# Designing a minibinder for a DUF2240 family protein

Target, a DUF2240 family protein: MSLRTAVAAPFVQAGSDQLPRSDFVVDLSLDRDWFSPEQAKRLIDVAEGEGLLTASDGTLKLTFESASVTIPDGYQPDESILRKRSTFERVLDTVVAEGTDKQQAVAAINGLQSDLGVTLETAAILYARRQGIDVDEAIDRTLEAL

Starting binder: SIDFELFRTGIVSKSERKRYEKIVQKEYEKYKNDKEKYKKLYNEISDYFEEAIDEAESPVLKHYLVLYLAVFLEPKN

The predicted pose of the binder on its target:
């Protein structure tokens, strides 16, 4: 919630779903003073890993409509949004967002982990995939880490 | 149908895995309007890899096989 709002803010200000990387950093650091320039750069990495934006040739593109986001008066994001979610957390959050009860999903994933003798992350990936959820990025990351 | 034996016996390069992903995606696309054949393909892939996972002798191989199953179950978006 706070991550999506913070990432969208420079795009909302610009009235565009596309920005130069430098404009994004300047907006969050110098203009808003929410983050240092280094923290704003880290936010790009976090947001890209969460699928909120894509980066190409020094240009950032939002993956959702900035017009759908309202920046509350006096809003200031918590620095905790700079923490990269683990692949497991990200996959589980997506499964829950798609309508599965969190406790049921965790129980099913733990069962898969035990039955298959794999990591919690890999069990979560298979569980999500069986629910029809796109986990390609998580699969590629996990295979590359082996 | 599709021969997954390469995946059952060892670690597969990213290049070969991506090639098979395209082959499997084409098969699902062929049956996108035929629910019975689509479901049959899904179940054949699932059954193949579940058997391979059960037979795998090492945790590392089980780990790869589960990820391969996740890769091949359905085409994305």
């Amino acid at each position: 919630m706070s991550l999506r709002t913070a990432v969208a803010a420079p795009f909302v200000q610009a009235g565009s779903d596309q920005l130069p990387r430098s404009d994004f950093v300047v907006d969050l650091s110098l203009d808003r003073d929410w983050f240092s320039p280094e923290q704003a750069k880290r936010l790009i990495d976090v947001a890209e890993g969460e699928g909120l934006l894509t980066a190409s040739d020094g240009t950032l593109k939002l993956t959702f409509e900035s017009a759908s986001v309202t920046i509350p008066d006096g809003y200031q994001p918590d620095e905790s949004i700079l923490r990269k979610r683990s692949t497991f957390e990200r996959v589980l959050d997506t499964v829950v967002a798609e309508g599965t009860d969190k406790q049921q999903a965790v129980a099913a994933i733990n069962g898969l982990q035990s039955d298959l003798g794999v990591t919690l992350e890999t069990a979560a990936i298979l569980y999500a995939r069986r629910q029809g959820i796109d986990v390609d990025e998580a699969i590629d990351r996990t295979l590359e880490a082996l | 149908s599709i021969d997954f034996e390469l995946f059952r016996t060892g670690i597969v390069s990213k290049s070969e895995r991506k090639r098979y992903e395209k082959i499997v995606q084409k098969e699902y696309e062929k049956y996108k309007n035929d629910k019975e054949k689509y479901k049959k393909l899904y179940n054949e892939i699932s059954d193949y890899f579940e058997e391979a996972i059960d037979e795998a002798e090492s945790p590392v191989l089980k780990h790869y096989l589960v990820l391969y199953l996740a890769v091949f179950l359905e085409p994305k978006n």

All structures and binding effects described here are computed predictions, and none has been measured.

## Helix 1 and other flanking positions

Round 1 makes the substitution R17Y in the binder, which is predicted to be neutral for binding. R17, in helix 1, forms a salt bridge with the target's D140 and rests against its L143. Tyrosine keeps only the L143 contact, and some contacts elsewhere shift, so this salt bridge seems dispensable. The starting design remains the baseline, the best design so far and the one each round builds on.

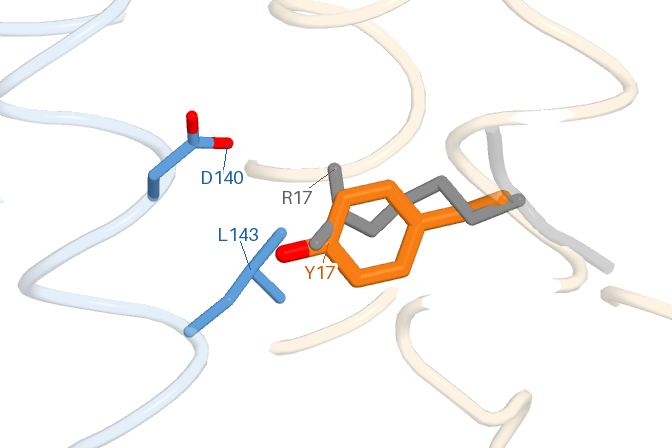
R17Y beside the target's D140 and L143, with the old side chain in gray, the new one in orange and target residues in blue. In every panel, a dashed line is a polar contact in that particular model; the text counts only contacts that most of the models share.

Round 2 tries R17V+Y42N+L69H. Were the binder to take these on, the predicted result would be a large loss of binding. No reliable pose emerges. In the baseline, the binder's Y42 (helix 2) grazes the target's R130, and its L69 (helix 3) lies against the target's L126. A polar histidine may suit that leucine poorly, but the three substitutions cannot be separated.

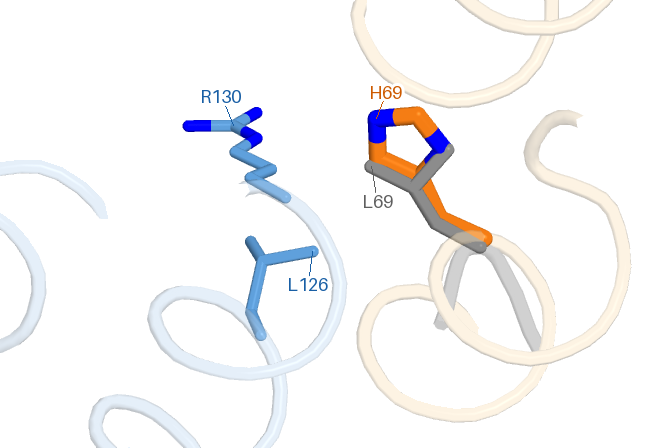
L69H with the target's L126 and R130.

## Along helix 3

Round 3 evaluates P59L, and the computed call is favorable. The binder's P59 has no lasting target contact, and leucine only brushes the target's G117. Nearby, the binder's H63 gains packing on the target's V118 and trades its hydrogen bond to T122 for one to the T119 backbone. The benefit may come from this reseating of the helix. P59L joins the baseline.

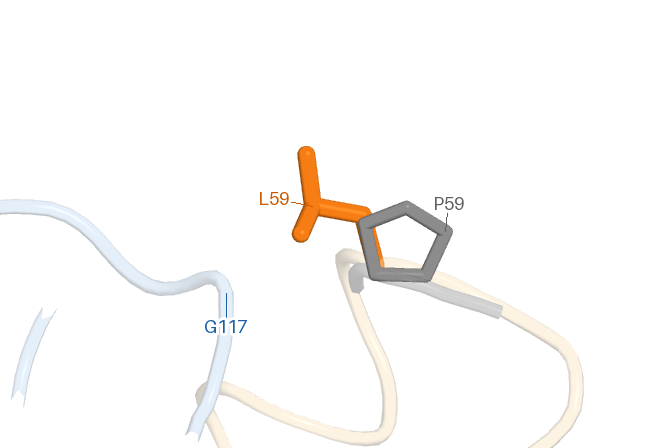
P59L near the target's G117.

In round 4, with K62M in place, predicted binding falls sharply. The binder's K62 only skims the target's L116 and V118, yet the methionine variant has no dependable pose. Such light contact does not explain the loss, though removing the positive charge might matter.

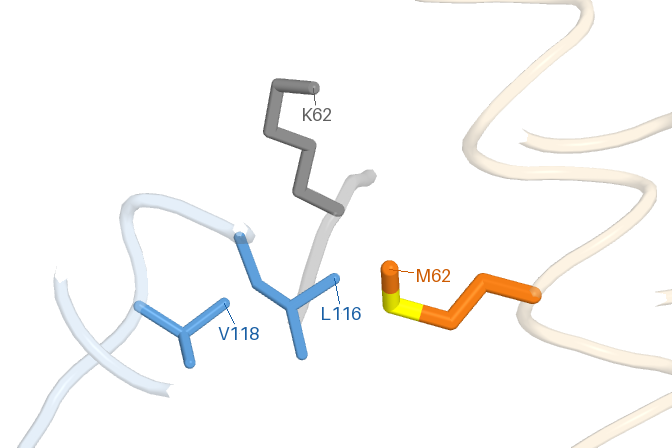
K62M, laid onto the earlier design's pose, near the target's L116 and V118.

The V66I variant of round 5, set against the baseline, is predicted to be a much weaker binder. The binder's V66 nestles among the target's L116, T122 and L126. Isoleucine adds just one carbon, but the complex can no longer be modelled with confidence, which suggests a site with little spare room.

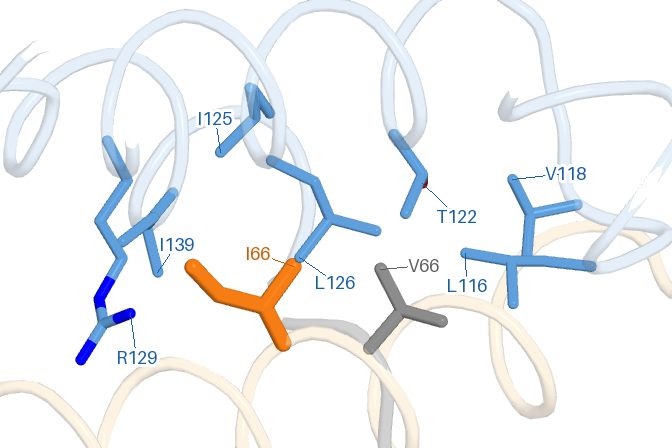
V66I among target residues including L116, T122 and L126.

In round 6, the binder with E50Y+L67F is expected to underperform the baseline by far. In helix 2, the binder's E50 loses its salt bridge with the target's R130, while the tyrosine hydrogen-bonds to R130 and packs against it and L116. The binder's F67 keeps leucine's contacts with the target's T122, I125, T142 and L143. It also reaches I139, which the binder's A70 stops touching. Crowding by the ring or the lost charge pair could be responsible, and added contacts clearly do not guarantee a better prediction.

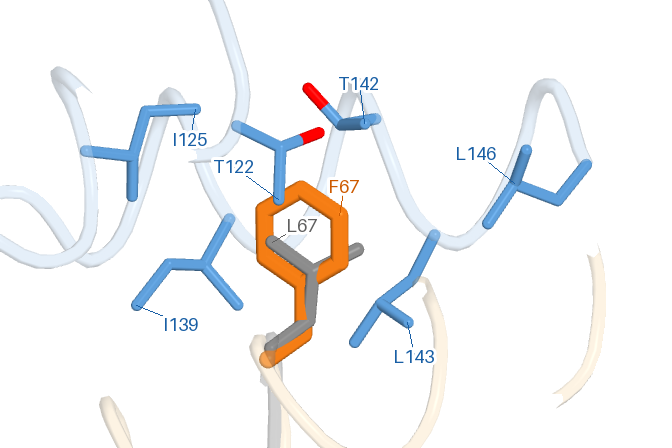
L67F with the target's T122, I125, I139, T142, L143 and L146.

Round 7 tests K62G, which is predicted to be highly detrimental to binding. Glycine removes the side chain that skims the target's L116 and V118, and no convincing pose remains. Glycine tends to destabilize helices, but helix-friendly methionine also fares badly here, so the missing lysine is the likelier common cause.

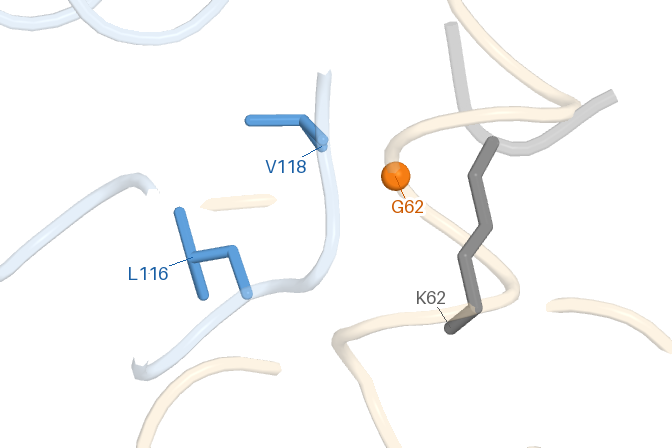
K62G near the target's L116 and V118.

Round 8 brings L59W+H63N, which would give the binder a predicted improvement in binding. Where leucine barely reaches the target's G117, tryptophan lies against the target's T63 and T119. The binder's N63 keeps histidine's packing on the target's V118, T122 and L146 and its hydrogen bond to the T119 backbone, and adds bonds to the T119 and T122 side chains. An amide can both donate and accept hydrogen bonds, which suits threonine hydroxyls. Either substitution may drive the gain, and both enter the baseline.

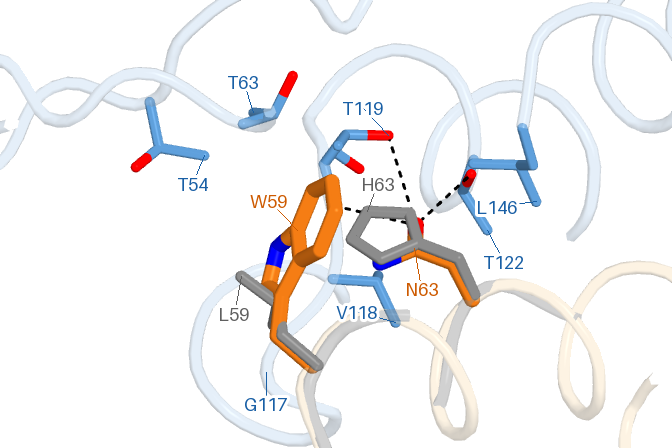
L59W+H63N, with the old binder laid onto the new pose, near target residues including T63, V118, T119 and T122.

Round 9 evaluates N63T+L67N, and the computed verdict is strongly unfavorable. The variant has no trustworthy pose. At binder position 63, the shorter threonine may not reach the target's T119 and T122 as asparagine does. At 67, a polar amide replaces the leucine beside the target's I125 and L143. Either change could account for the loss.

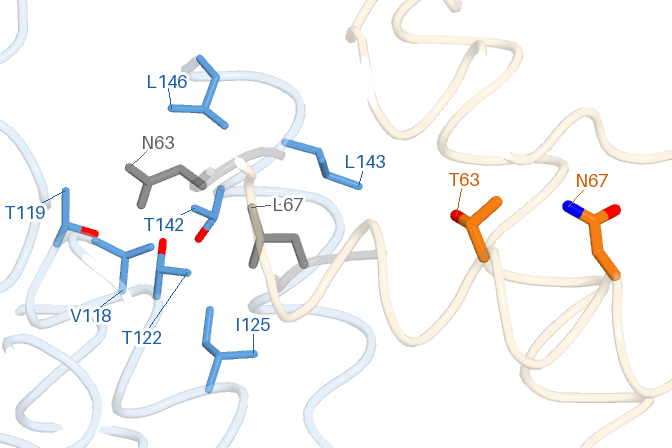
N63T+L67N, laid onto the earlier design's pose, with target residues including T119, T122, I125 and L143.

## Helix 3 and the surrounding loops and helices

In round 10, with L6A+V71I in place, predicted binding stays about level. Binder position 6, in a loop, has no steady target contact with either residue. At binder position 71, isoleucine rests on the target's I139 just as valine does, so this spot appears to tolerate an extra carbon. Some contacts lapse elsewhere, including the salt bridge from the binder's R17 to the target's D140. The baseline is unchanged.

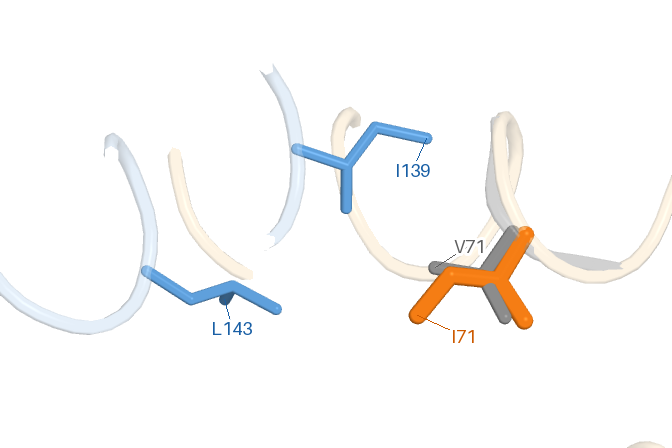
V71I beside the target's I139 and L143.

Round 11's W59Y+V71S+E74Q variant is predicted to be a stronger binder than the baseline. The binder's Y59 gives up tryptophan's contact with the target's T63 and lies along the target's G117, V118 and T119, a loop whose glycine may leave room for a flat ring. The binder's S71 still touches the target's I139. In the loop after helix 3, Q74 loses the glutamate's salt bridge with the target's R129, while in helix 1 the binder's K14 gains one with E144. The new ring position is a plausible but untested explanation. All three substitutions are carried forward.

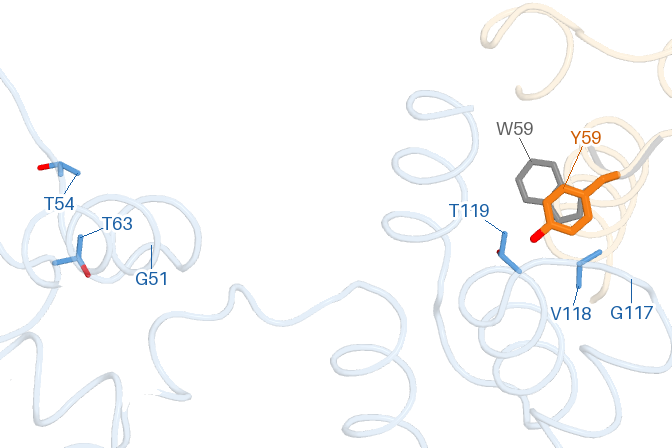
W59Y with target residues including T63, G117, V118 and T119.

In round 12, the binder with Y59F+L67F is expected to fall far short of the baseline. No reliable pose is found. The binder loses the hydroxyl of the ring lying along the target's G117 to T119, and again carries extra bulk at the site between T122, I125, T142 and L143. The echo of round 6 casts suspicion on L67F without clearing Y59F.

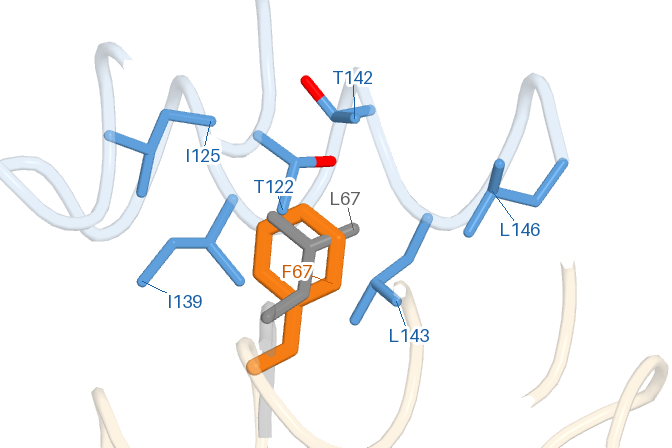
L67F among target residues including T122, I125, T142 and L143.

Round 13 pairs S46N+L67F, a combination predicted to be very harmful to binding. The binder's S46, in helix 2, makes only glancing contact with the target's R130, and the variant cannot be placed with confidence. L67F has now accompanied a large predicted loss with three different partners. Crowding by the ring is a reasonable inference, although it is never tested alone.

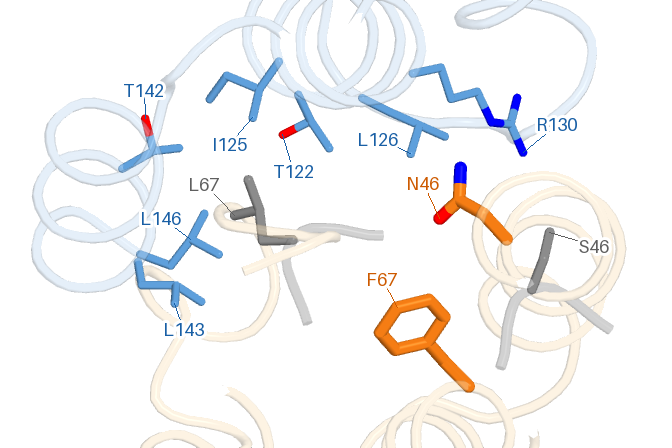
S46N+L67F, laid onto the earlier design's pose, with target residues including I125, R130 and L143.

Round 14 tries K62H, and the predicted result would be a steep loss of binding. The binder's K62 now rests on the target's G117, and the histidine variant has no credible pose. Methionine, glycine and mostly uncharged histidine all lack lysine's long, positively charged side chain. That may be what matters, but the contacts do not show why.

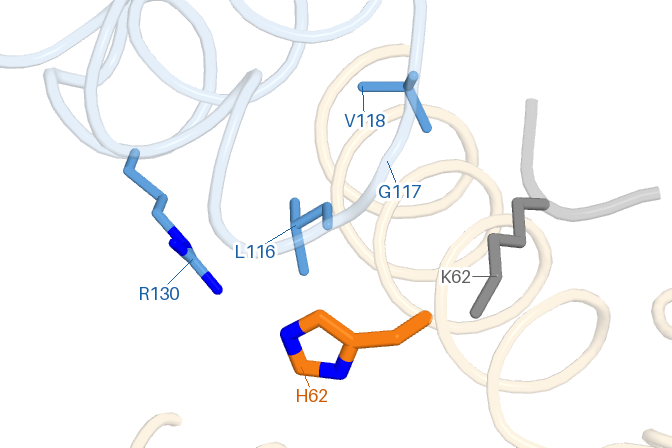
K62H, laid onto the earlier design's pose, near the target's L116, G117, V118 and R130.

## The rim of the interface

Round 15 evaluates K14R+K18R in helix 1, and the computed call is neutral. The binder's lysines form salt bridges, K14 with the target's E144 and K18 with its D140. The arginines preserve these, and R14 also reaches D140. Either positive side chain seems to suit this acidic patch, and the baseline keeps its lysines.

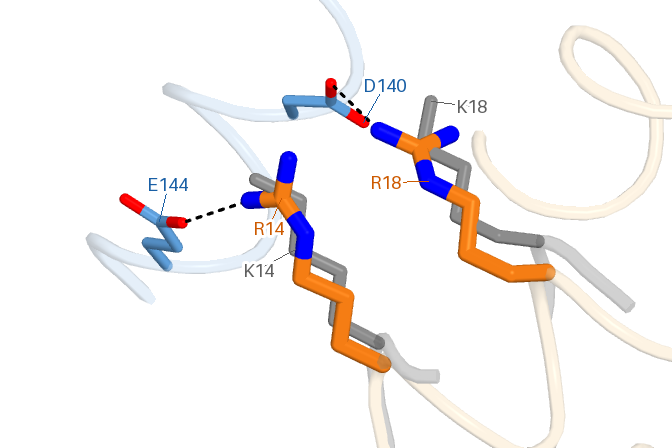
K14R+K18R facing the target's D140 and E144.

In round 16, with Y42F+Y68E in place, predicted binding drops steeply. The binder's F42 packs against the target's L126, R129 and R130, where tyrosine only grazes R130. Its E68, however, loses the tyrosine's contact with the target's L143, and the salt bridges from the binder's K14 and K18 disappear. A negative charge may be unwelcome near that leucine and the acidic patch, though Y42F could also contribute.

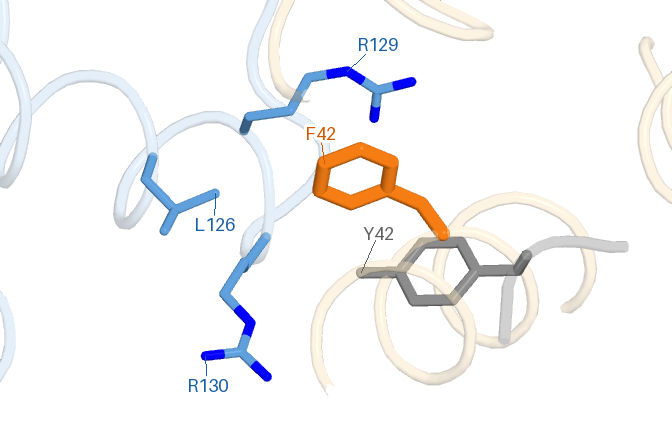
Y42F with the target's L126, R129 and R130.

The E50L+E57K variant of round 17 is predicted to bind about as well as the baseline. The binder's L50 gives up the salt bridge with the target's R130 and only brushes L116 and R130. Binder position 57, in a loop, has no steady contact with either charge. The salt bridge thus looks expendable, which points further toward L67F in round 6. Neither substitution is kept.

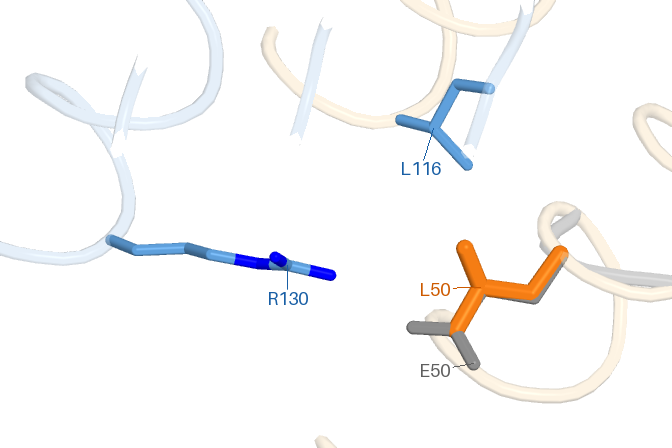
E50L, with the old binder laid onto the new pose, near the target's L116 and R130.

In round 18, the binder with S71D+L73D is expected to underperform the baseline badly. In the baseline, the binder's S71 touches the target's I139, and its L73 packs on the target's R129 and forms a backbone hydrogen bond to it. The aspartate variant has no dependable pose. Negative charge beside I139 and near the target's D136 may be costly, as may the loss of leucine's packing.

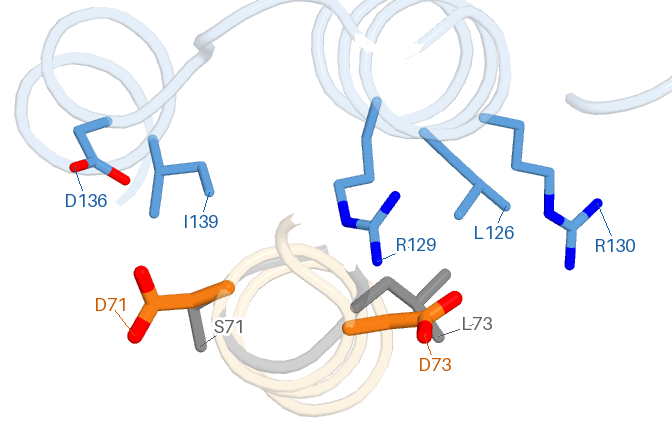
S71D+L73D with target residues including R129, D136 and I139.

## What the target wants from a binder

The best design overall comes from round 11 and differs from the start by P59Y+H63N+V71S+E74Q. It has a confidently modelled interface and is predicted to bind far better than the starting design.

Final binder: SIDFELFRTGIVSKSERKRYEKIVQKEYEKYKNDKEKYKKLYNEISDYFEEAIDEAESYVLKNYLVLYLASFLQPKN

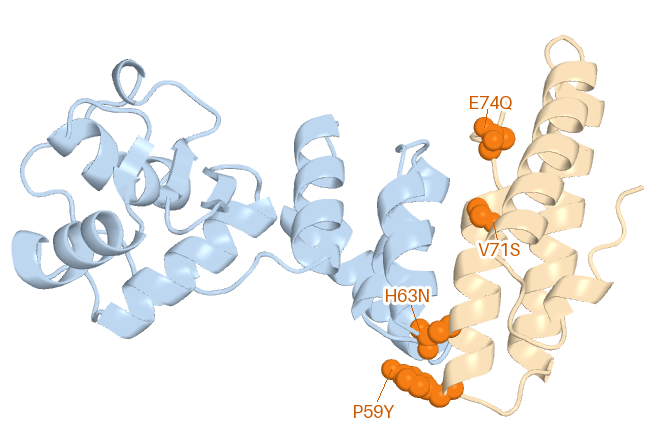
The final complex, with the target in pale blue, the binder in pale orange and side chains that differ from the start as orange spheres.

The predictions favor an interface carried by the binder's helix 3. At its center, they favor closely fitting aliphatic side chains: V66 against the target's V118, T122 and L126, and L67 against T122, I125, T142 and L143. Around these, the binder's Y64 and Y68 cover the target's L143, its L69 and A70 meet L126, and the backbones of A70 and L73 hydrogen-bond to R129.

At the start of the helix, the favored combination is tyrosine at binder position 59 along the target's G117 to T119, lysine at 62, and asparagine at 63 bonding to the target's T119 and T122. Position 71 accepts valine, isoleucine or serine beside the target's I139. Lysine or arginine at binder positions 14 and 18 complements the target's D140 and E144, while the salt bridges from binder positions 17, 50 and 74 appear optional.

The predictions argue most directly against replacing the binder's K62 or enlarging its V66. From combined substitutions only, they also caution against phenylalanine or asparagine at 67, histidine at 69, and acidic side chains at 68, 71 and 73.